# Mutational analysis of a minibinder against the S1 motif domain of bS1A

The target was the S1 motif domain of small ribosomal subunit protein bS1A from Synechocystis sp.

Target sequence: AQVVVGSVRGIKPYGAFIDIGGVSGLLHISEISHDHIDTPHSVFNVNDEIKVMIIDLDAERGRISLSTK

Starting binder sequence: MSPRFARVSKRALYLQMRIMDIIDEIPPRERRRLQRLMSRLDAKFYAVPAGDLRAYREIERILERAERLAARLEREVARARARRAGSR

This is the structural model for those sequences.
Amino acid sequence: AQVVVGSVRGIKPYGAFIDIGGVSGLLHISEISHDHIDTPHSVFNVNDEIKVMIIDLDAERGRISLSTK
Amino acid sequence: MSPRFARVSKRALYLQMRIMDIIDEIPPRERRRLQRLMSRLDAKFYAVPAGDLRAYREIERILERAERLAARLEREVARARARRAGSR
Repeated sequence: AQVVVGSVRGIKPYGAFIDIGGVSGLLHISEISHDHIDTPHSVFNVNDEIKVMIIDLDAERGRISLSTK
Repeated sequence: MSPRFARVSKRALYLQMRIMDIIDEIPPRERRRLQRLMSRLDAKFYAVPAGDLRAYREIERILERAERLAARLEREVARARARRAGSR
């Protein structure tokens, strides 16, 4: 699996959007931590630089799924 | 995490990404309309206690409405992009 550094662009109750070199990836709340978290706001701030793993590519829709677990 | 929550939350996350792709290319009135729907959606996610069936139905209702609007606006943006690419 490919690991890249991305920048947090936005945070929602259900996940976060991470800029990974000019494209955006999706970090679903279930992929943030092995521990339970109530909200991604408790873990990330906008503009944080974080290491993320690419766990899925949906080429048809152009979606990149990420994980920080 | 319940399977229903996982499904609706993933739908919501994908929808937000779709909106971000087009938000700067749609008329301001439509932008505000999408933003209001997404704000309502976010508020429902923050208010969902585990197992609140009514909250899930409302989330799904808002998602369906926002997805239909986003799909229409995406088609309009695609047509506008095509006109720009073919405009000579």

All structures were predicted, and every binding outcome was computed from them rather than measured.

## 1. K10T+D42S+F45Y

In the starting design, the first baseline, binder Lys10 touched target His28. Binder Asp42 formed a salt bridge with target Lys12, touched Pro13 and hydrogen-bonded to Tyr14, while binder Phe45 lay against target Pro13 and Tyr14. The predicted outcome was a greatly destabilized complex. The variant could not be placed reliably. Losing the salt bridge may have contributed, although no mutation was tested separately.

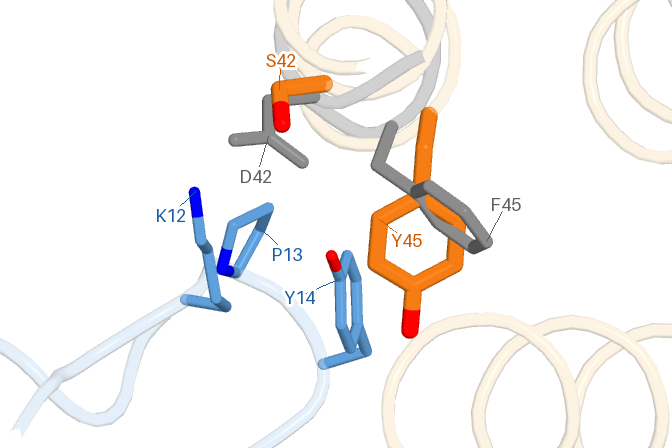
D42S and F45Y overlaid on the baseline pose near target Lys12, Pro13 and Tyr14, with old side chains gray, new ones orange and target residues blue. In every panel, a dashed line is a polar contact in that particular model; the discussion ignores those that don't recur across predictions.

## 2. Q16F

Binder Gln16, in helix 1, rested against target Lys12 and Phe17. In summary, Q16F was predicted to be a neutral change, and it was not kept. The ring retained both partners, but binder Leu13 lost target Phe17 and binder Tyr46 lost target His41. An aromatic ring here apparently offered no net advantage.

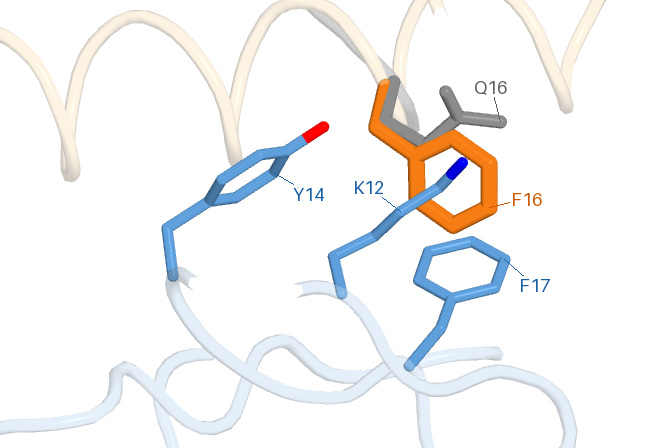
Q16F with target Lys12, Tyr14 and Phe17.

## 3. A12E+Y14A+F45Y

Binder Ala12 contacted target Tyr14, the binder's own Tyr14 grazed target Leu26 and Arg63, and binder Phe45 met target Pro13 and Tyr14. With these mutations in place, predicted binding fell sharply. No dependable binding geometry emerged. A charged glutamate may have fitted poorly against the target's tyrosine ring, but its effect could not be separated from the others.

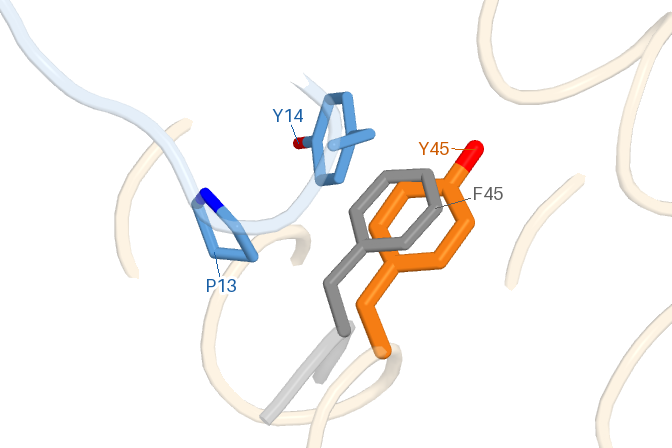
F45Y with target Pro13 and Tyr14.

## 4. K10S+Y14M+Y46L

Binder Lys10 contacted target His28, and binder Tyr14 lightly touched target Leu26 and Arg63. Binder Tyr46 lay against target Pro13 and His41, hydrogen-bonding to the latter. Set against the baseline, the variant was a weaker predicted binder. Ser10 only brushed target His28, Met14 only brushed target Arg63, and Leu46 kept target Pro13 but lost His41. Leucine's side chain cannot hydrogen-bond, which plausibly explained part of the decline.

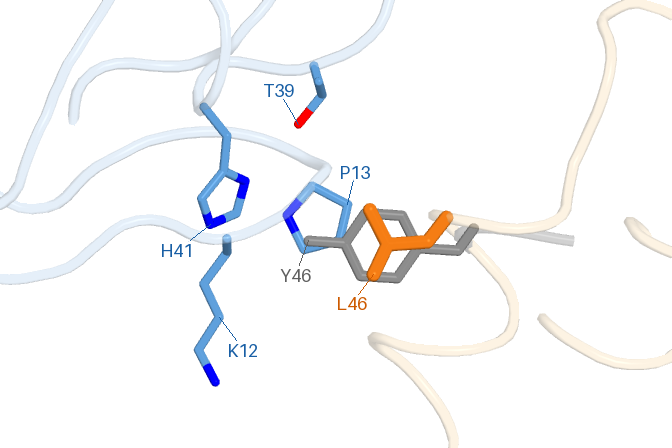
Y46L with target Lys12, Pro13, Thr39 and His41.

## 5. S9W

Binder Ser9, in helix 1, sat against target His28 and hydrogen-bonded to it. The computed outcome of S9W was a severely destabilized complex. The model gave no trustworthy placement, possibly because the indole removed the serine hydroxyl and demanded far more room.

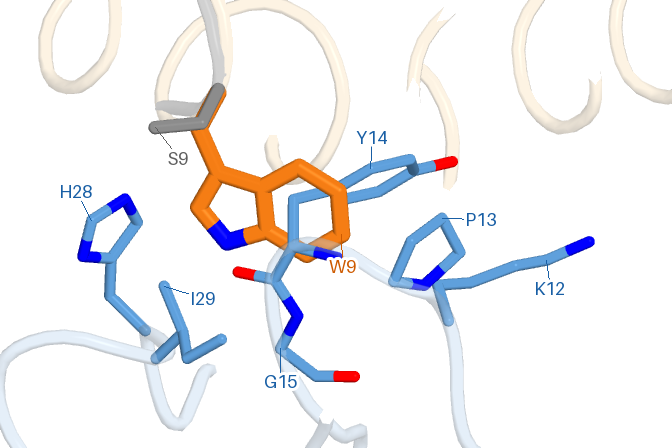
S9W overlaid on the baseline pose, with target Lys12, Pro13, Tyr14, Gly15, His28 and Ile29.

## 6. M20K

Binder Met20, farther along helix 1, touched target Phe17. M20K amounted to a predicted improvement and entered the baseline. Lys20 had no persistent target contact, but binder Gln16 exchanged target Lys12 for contact and a hydrogen bond with target Tyr14, against which binder Asp42 also now packed. The benefit may therefore have been indirect.

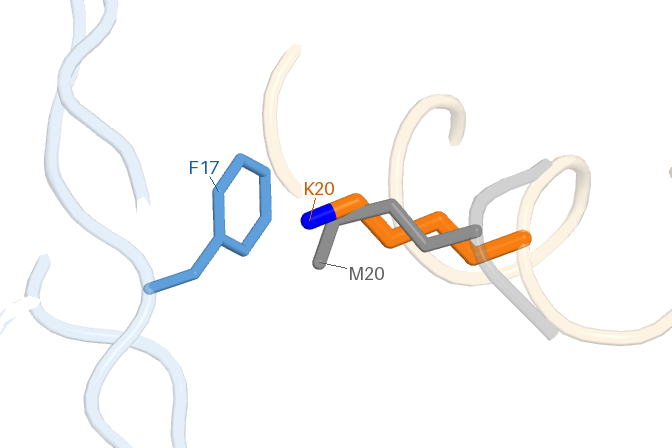
M20K with target Phe17.

## 7. A12V

The methyl group of binder Ala12, in helix 1, lay beside Tyr14 in a target loop. With A12V in place, predicted binding dropped steeply. The binder's position became uncertain, suggesting that even a small branched side chain crowded the ring.

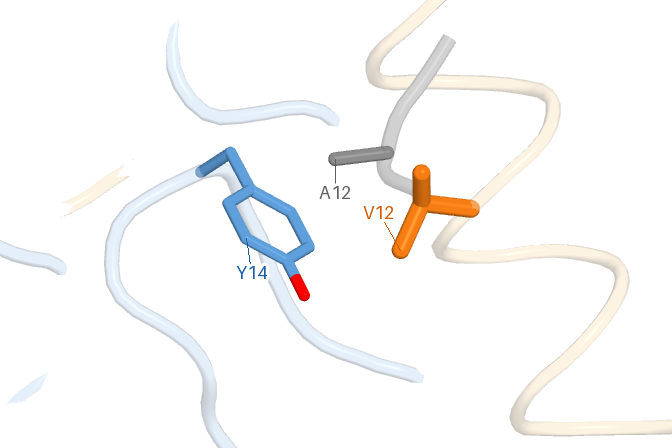
A12V with target Tyr14.

## 8. M17A

Binder Met17 reached from helix 1 to target Phe17, Ser24, Leu26 and Arg63. The M17A variant was a stronger predicted binder than the baseline and replaced it. Ala17 retained only target Leu26, so the contacts did not explain the gain. Removing a long, flexible side chain may have let the helix settle more easily on the target's strands.

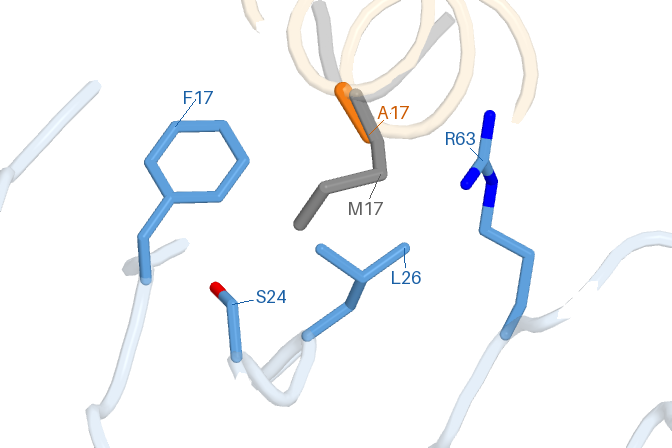
M17A with target Phe17, Ser24, Leu26 and Arg63.

## 9. Q16A+I19V+P49I

Binder Gln16 contacted target Lys12, Tyr14 and Phe17, with a hydrogen bond to the tyrosine. Binder Ile19 and Pro49 had no consistent target partners. The predicted outcome was a more stable complex, and all three mutations joined the baseline.

Ala16 kept only target Phe17, and Val19 remained out of steady contact. In helix 2, Ile49 reached target loop residues Asp38 and Thr39, and binder Tyr46 also gained Thr39. This wider packing surface was a plausible source of the gain, although P49I was never tested alone.

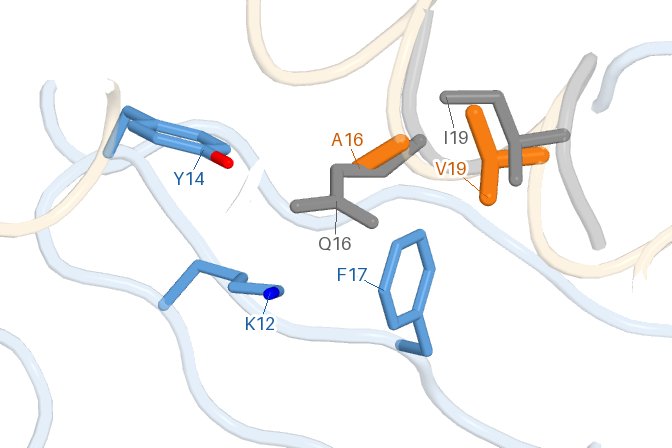
Q16A and I19V with target Lys12, Tyr14 and Phe17.

## 10. S9V

Binder Ser9 still touched and hydrogen-bonded to target His28. In summary, S9V was a major predicted setback. No reliable arrangement of the complex was found. Since valine is much smaller than tryptophan yet also fared badly, the site probably required serine's hydroxyl, its very small size, or both.

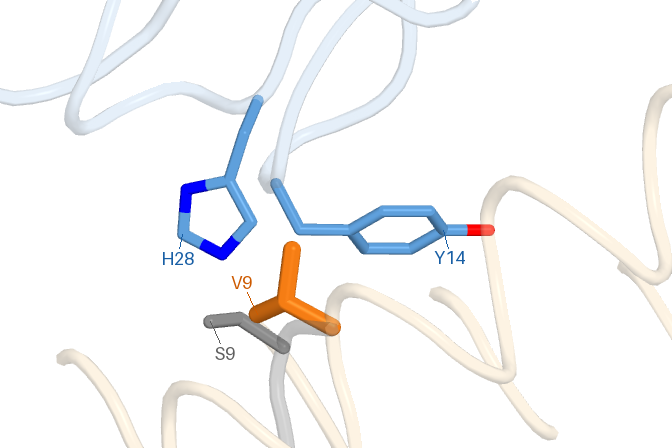
S9V with target Tyr14 and His28.

## 11. F45L

Binder Phe45, in helix 2, covered target Pro13 and Tyr14. With F45L in place, computed binding fell substantially. Leu45 kept both partners, but contacts shifted nearby. Binder Ser9 and Ala16 gained target Tyr14, and binder Ile49 gained target Pro13, while binder Leu13, Asp42 and Tyr46 lost packing against target Gly15, Tyr14 and Thr39, respectively. A flat aromatic face probably matched the proline and tyrosine rings better than a branched aliphatic group did.

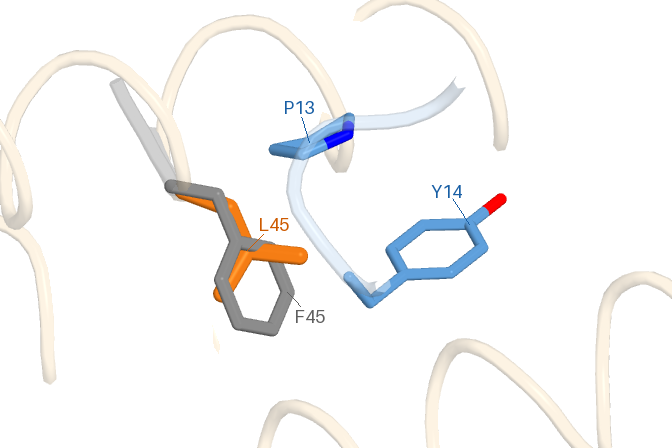
F45L with target Pro13 and Tyr14.

## 12. F5Y+L41H+D42T

Binder Phe5 and Leu41 made marginal contact with target Ile29 and Tyr14, respectively. Binder Asp42 paired with target Lys12, touched Pro13 and hydrogen-bonded to Tyr14. Relative to the baseline, the variant was predicted to bind far more weakly. Its placement was unresolved. As in trial 1, removal of the carboxylate was a likely contributor, but the accompanying mutations prevented a firm assignment.

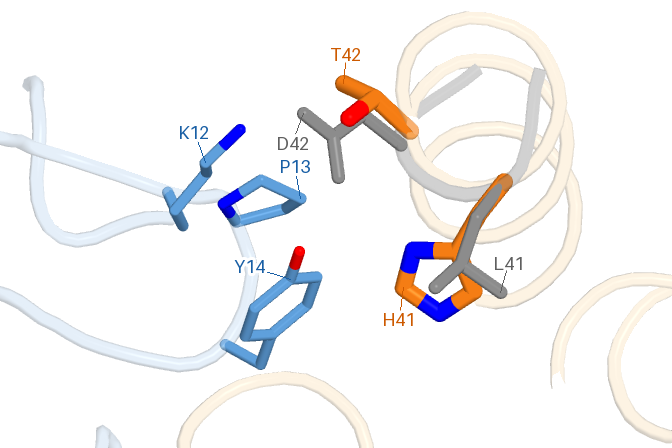
D42T and L41H overlaid on the baseline pose, with target Lys12, Pro13 and Tyr14.

## 13. F45V

Valine replaced binder Phe45, which lay against target Pro13 and Tyr14. The modelled outcome was a destabilized complex. Val45 still reached both residues, and binder Ala16 gained target Tyr14. This again suggested a preference for the phenyl ring, although the contacts did not clearly explain why valine cost less than leucine.

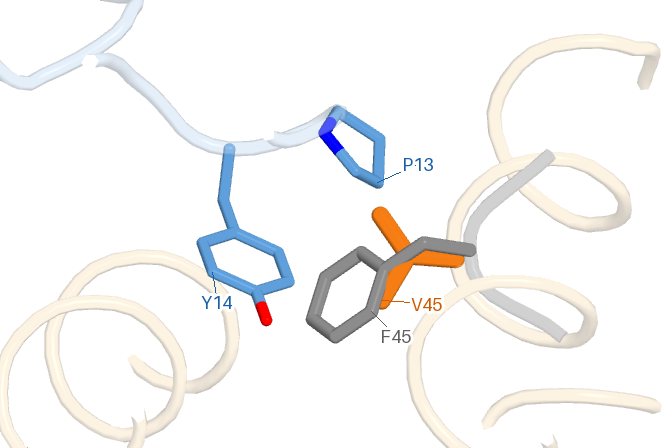
F45V with target Pro13 and Tyr14.

## 14. L13Y

Binder Leu13, in helix 1, nestled among target Tyr14, Gly15, Phe17, Leu26 and His28. L13Y amounted to a large predicted setback. Tyr13 gained a hydrogen bond to target Ser65 but lost Gly15, Phe17 and His28. Binder Tyr14 and Ala17 lost target Leu26, and binder Asp42 lost its hydrogen bond to target Tyr14. The longer, rigid side chain probably disturbed a close fit, which new contacts from binder Ala17 to target Arg63 and binder Ile49 to target Pro13 did not offset.

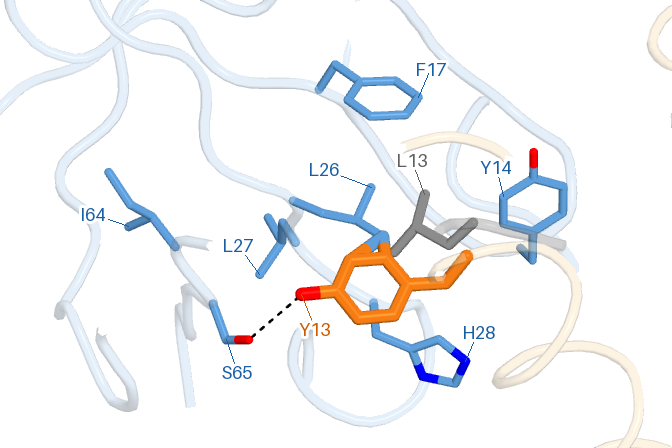
L13Y with target Tyr14, Phe17, Leu26, Leu27, His28, Ile64 and Ser65.

## 15. A12I

Binder Ala12 remained against target Tyr14 in the baseline. With A12I in place, predicted binding fell markedly. The complex could not be modelled with confidence. Like the valine result, this implied little spare room beside the target's ring, even for a hydrophobic residue.

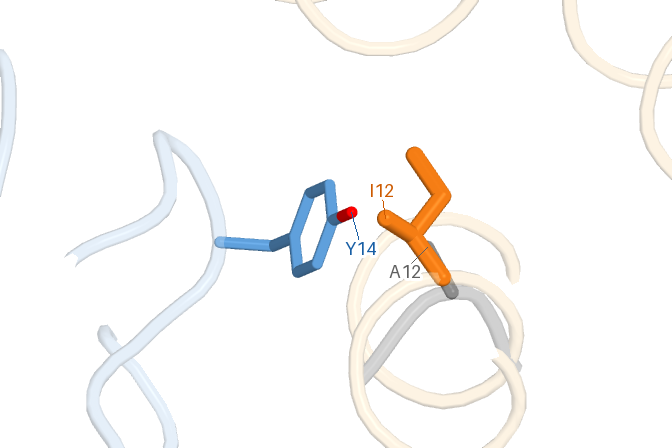
A12I overlaid on the baseline pose, with target Tyr14.

## 16. K20W

Binder Lys20 had by now come into contact with target Phe17. Set against the baseline, the K20W variant was a weaker predicted binder. Trp20 touched target Arg9 as well as Phe17, but binder Tyr14 lost target Leu26 and binder Ile49 lost target Thr39. Together with M20K, this suggested that hydrophobic packing here came at the expense of fit elsewhere.

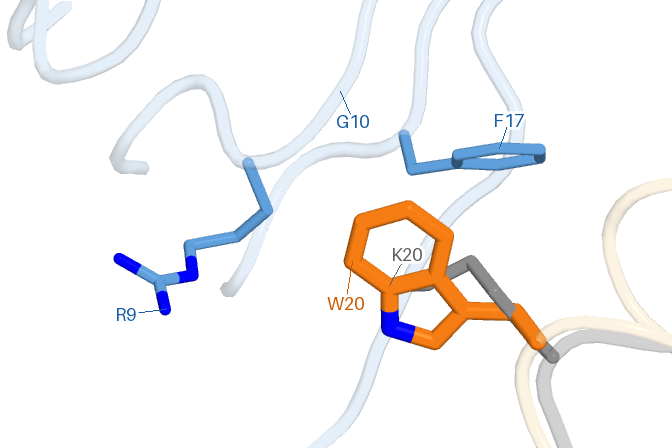
K20W with target Arg9, Gly10 and Phe17.

## Final design and interface preferences

The best design carried Q16A+M17A+I19V+M20K+P49I. Its interface was confidently modelled, and its predicted binding far exceeded that of the starting design.

Final binder sequence: MSPRFARVSKRALYLAARVKDIIDEIPPRERRRLQRLMSRLDAKFYAVIAGDLRAYREIERILERAERLAARLEREVARARARRAGSR

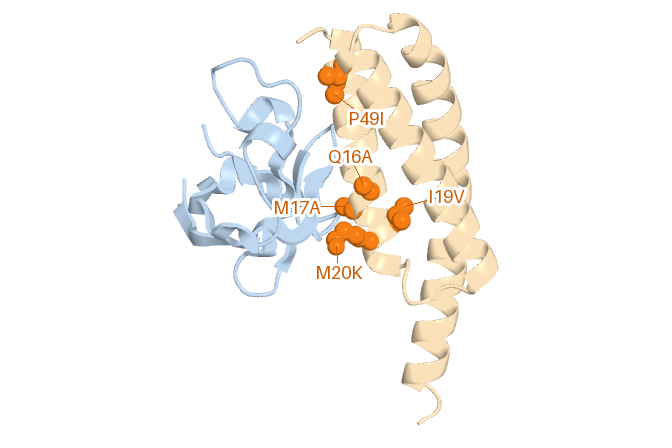
The final complex, with the target pale blue, the binder pale orange and side chains that differ from the start as orange spheres.

On binder helix 1, the predictions favored a small hydrogen-bonding serine at position 9 for target His28, alanine at 12 beside target Tyr14, and leucine at 13 between that tyrosine's loop and the target's strands. Alanine suited position 17 and was at least tolerated at 16, while lysine was preferred at 20. Binder Asp21, never varied, formed a salt bridge with target Arg63 in the final model.

On helix 2, they favored phenylalanine at 45 against target Pro13 and Tyr14. Less direct evidence, from combined mutations, supported a carboxylate at 42 for target Lys12 and Tyr14, a hydrogen-bonding tyrosine at 46 for target His41, and isoleucine at 49 against target Asp38 and Thr39.

The predictions argued against larger side chains at binder positions 9, 12 and 13, aliphatic replacements at 45 and bulky hydrophobic residues at 20. More tentatively, they also disfavored removing the charge at 42.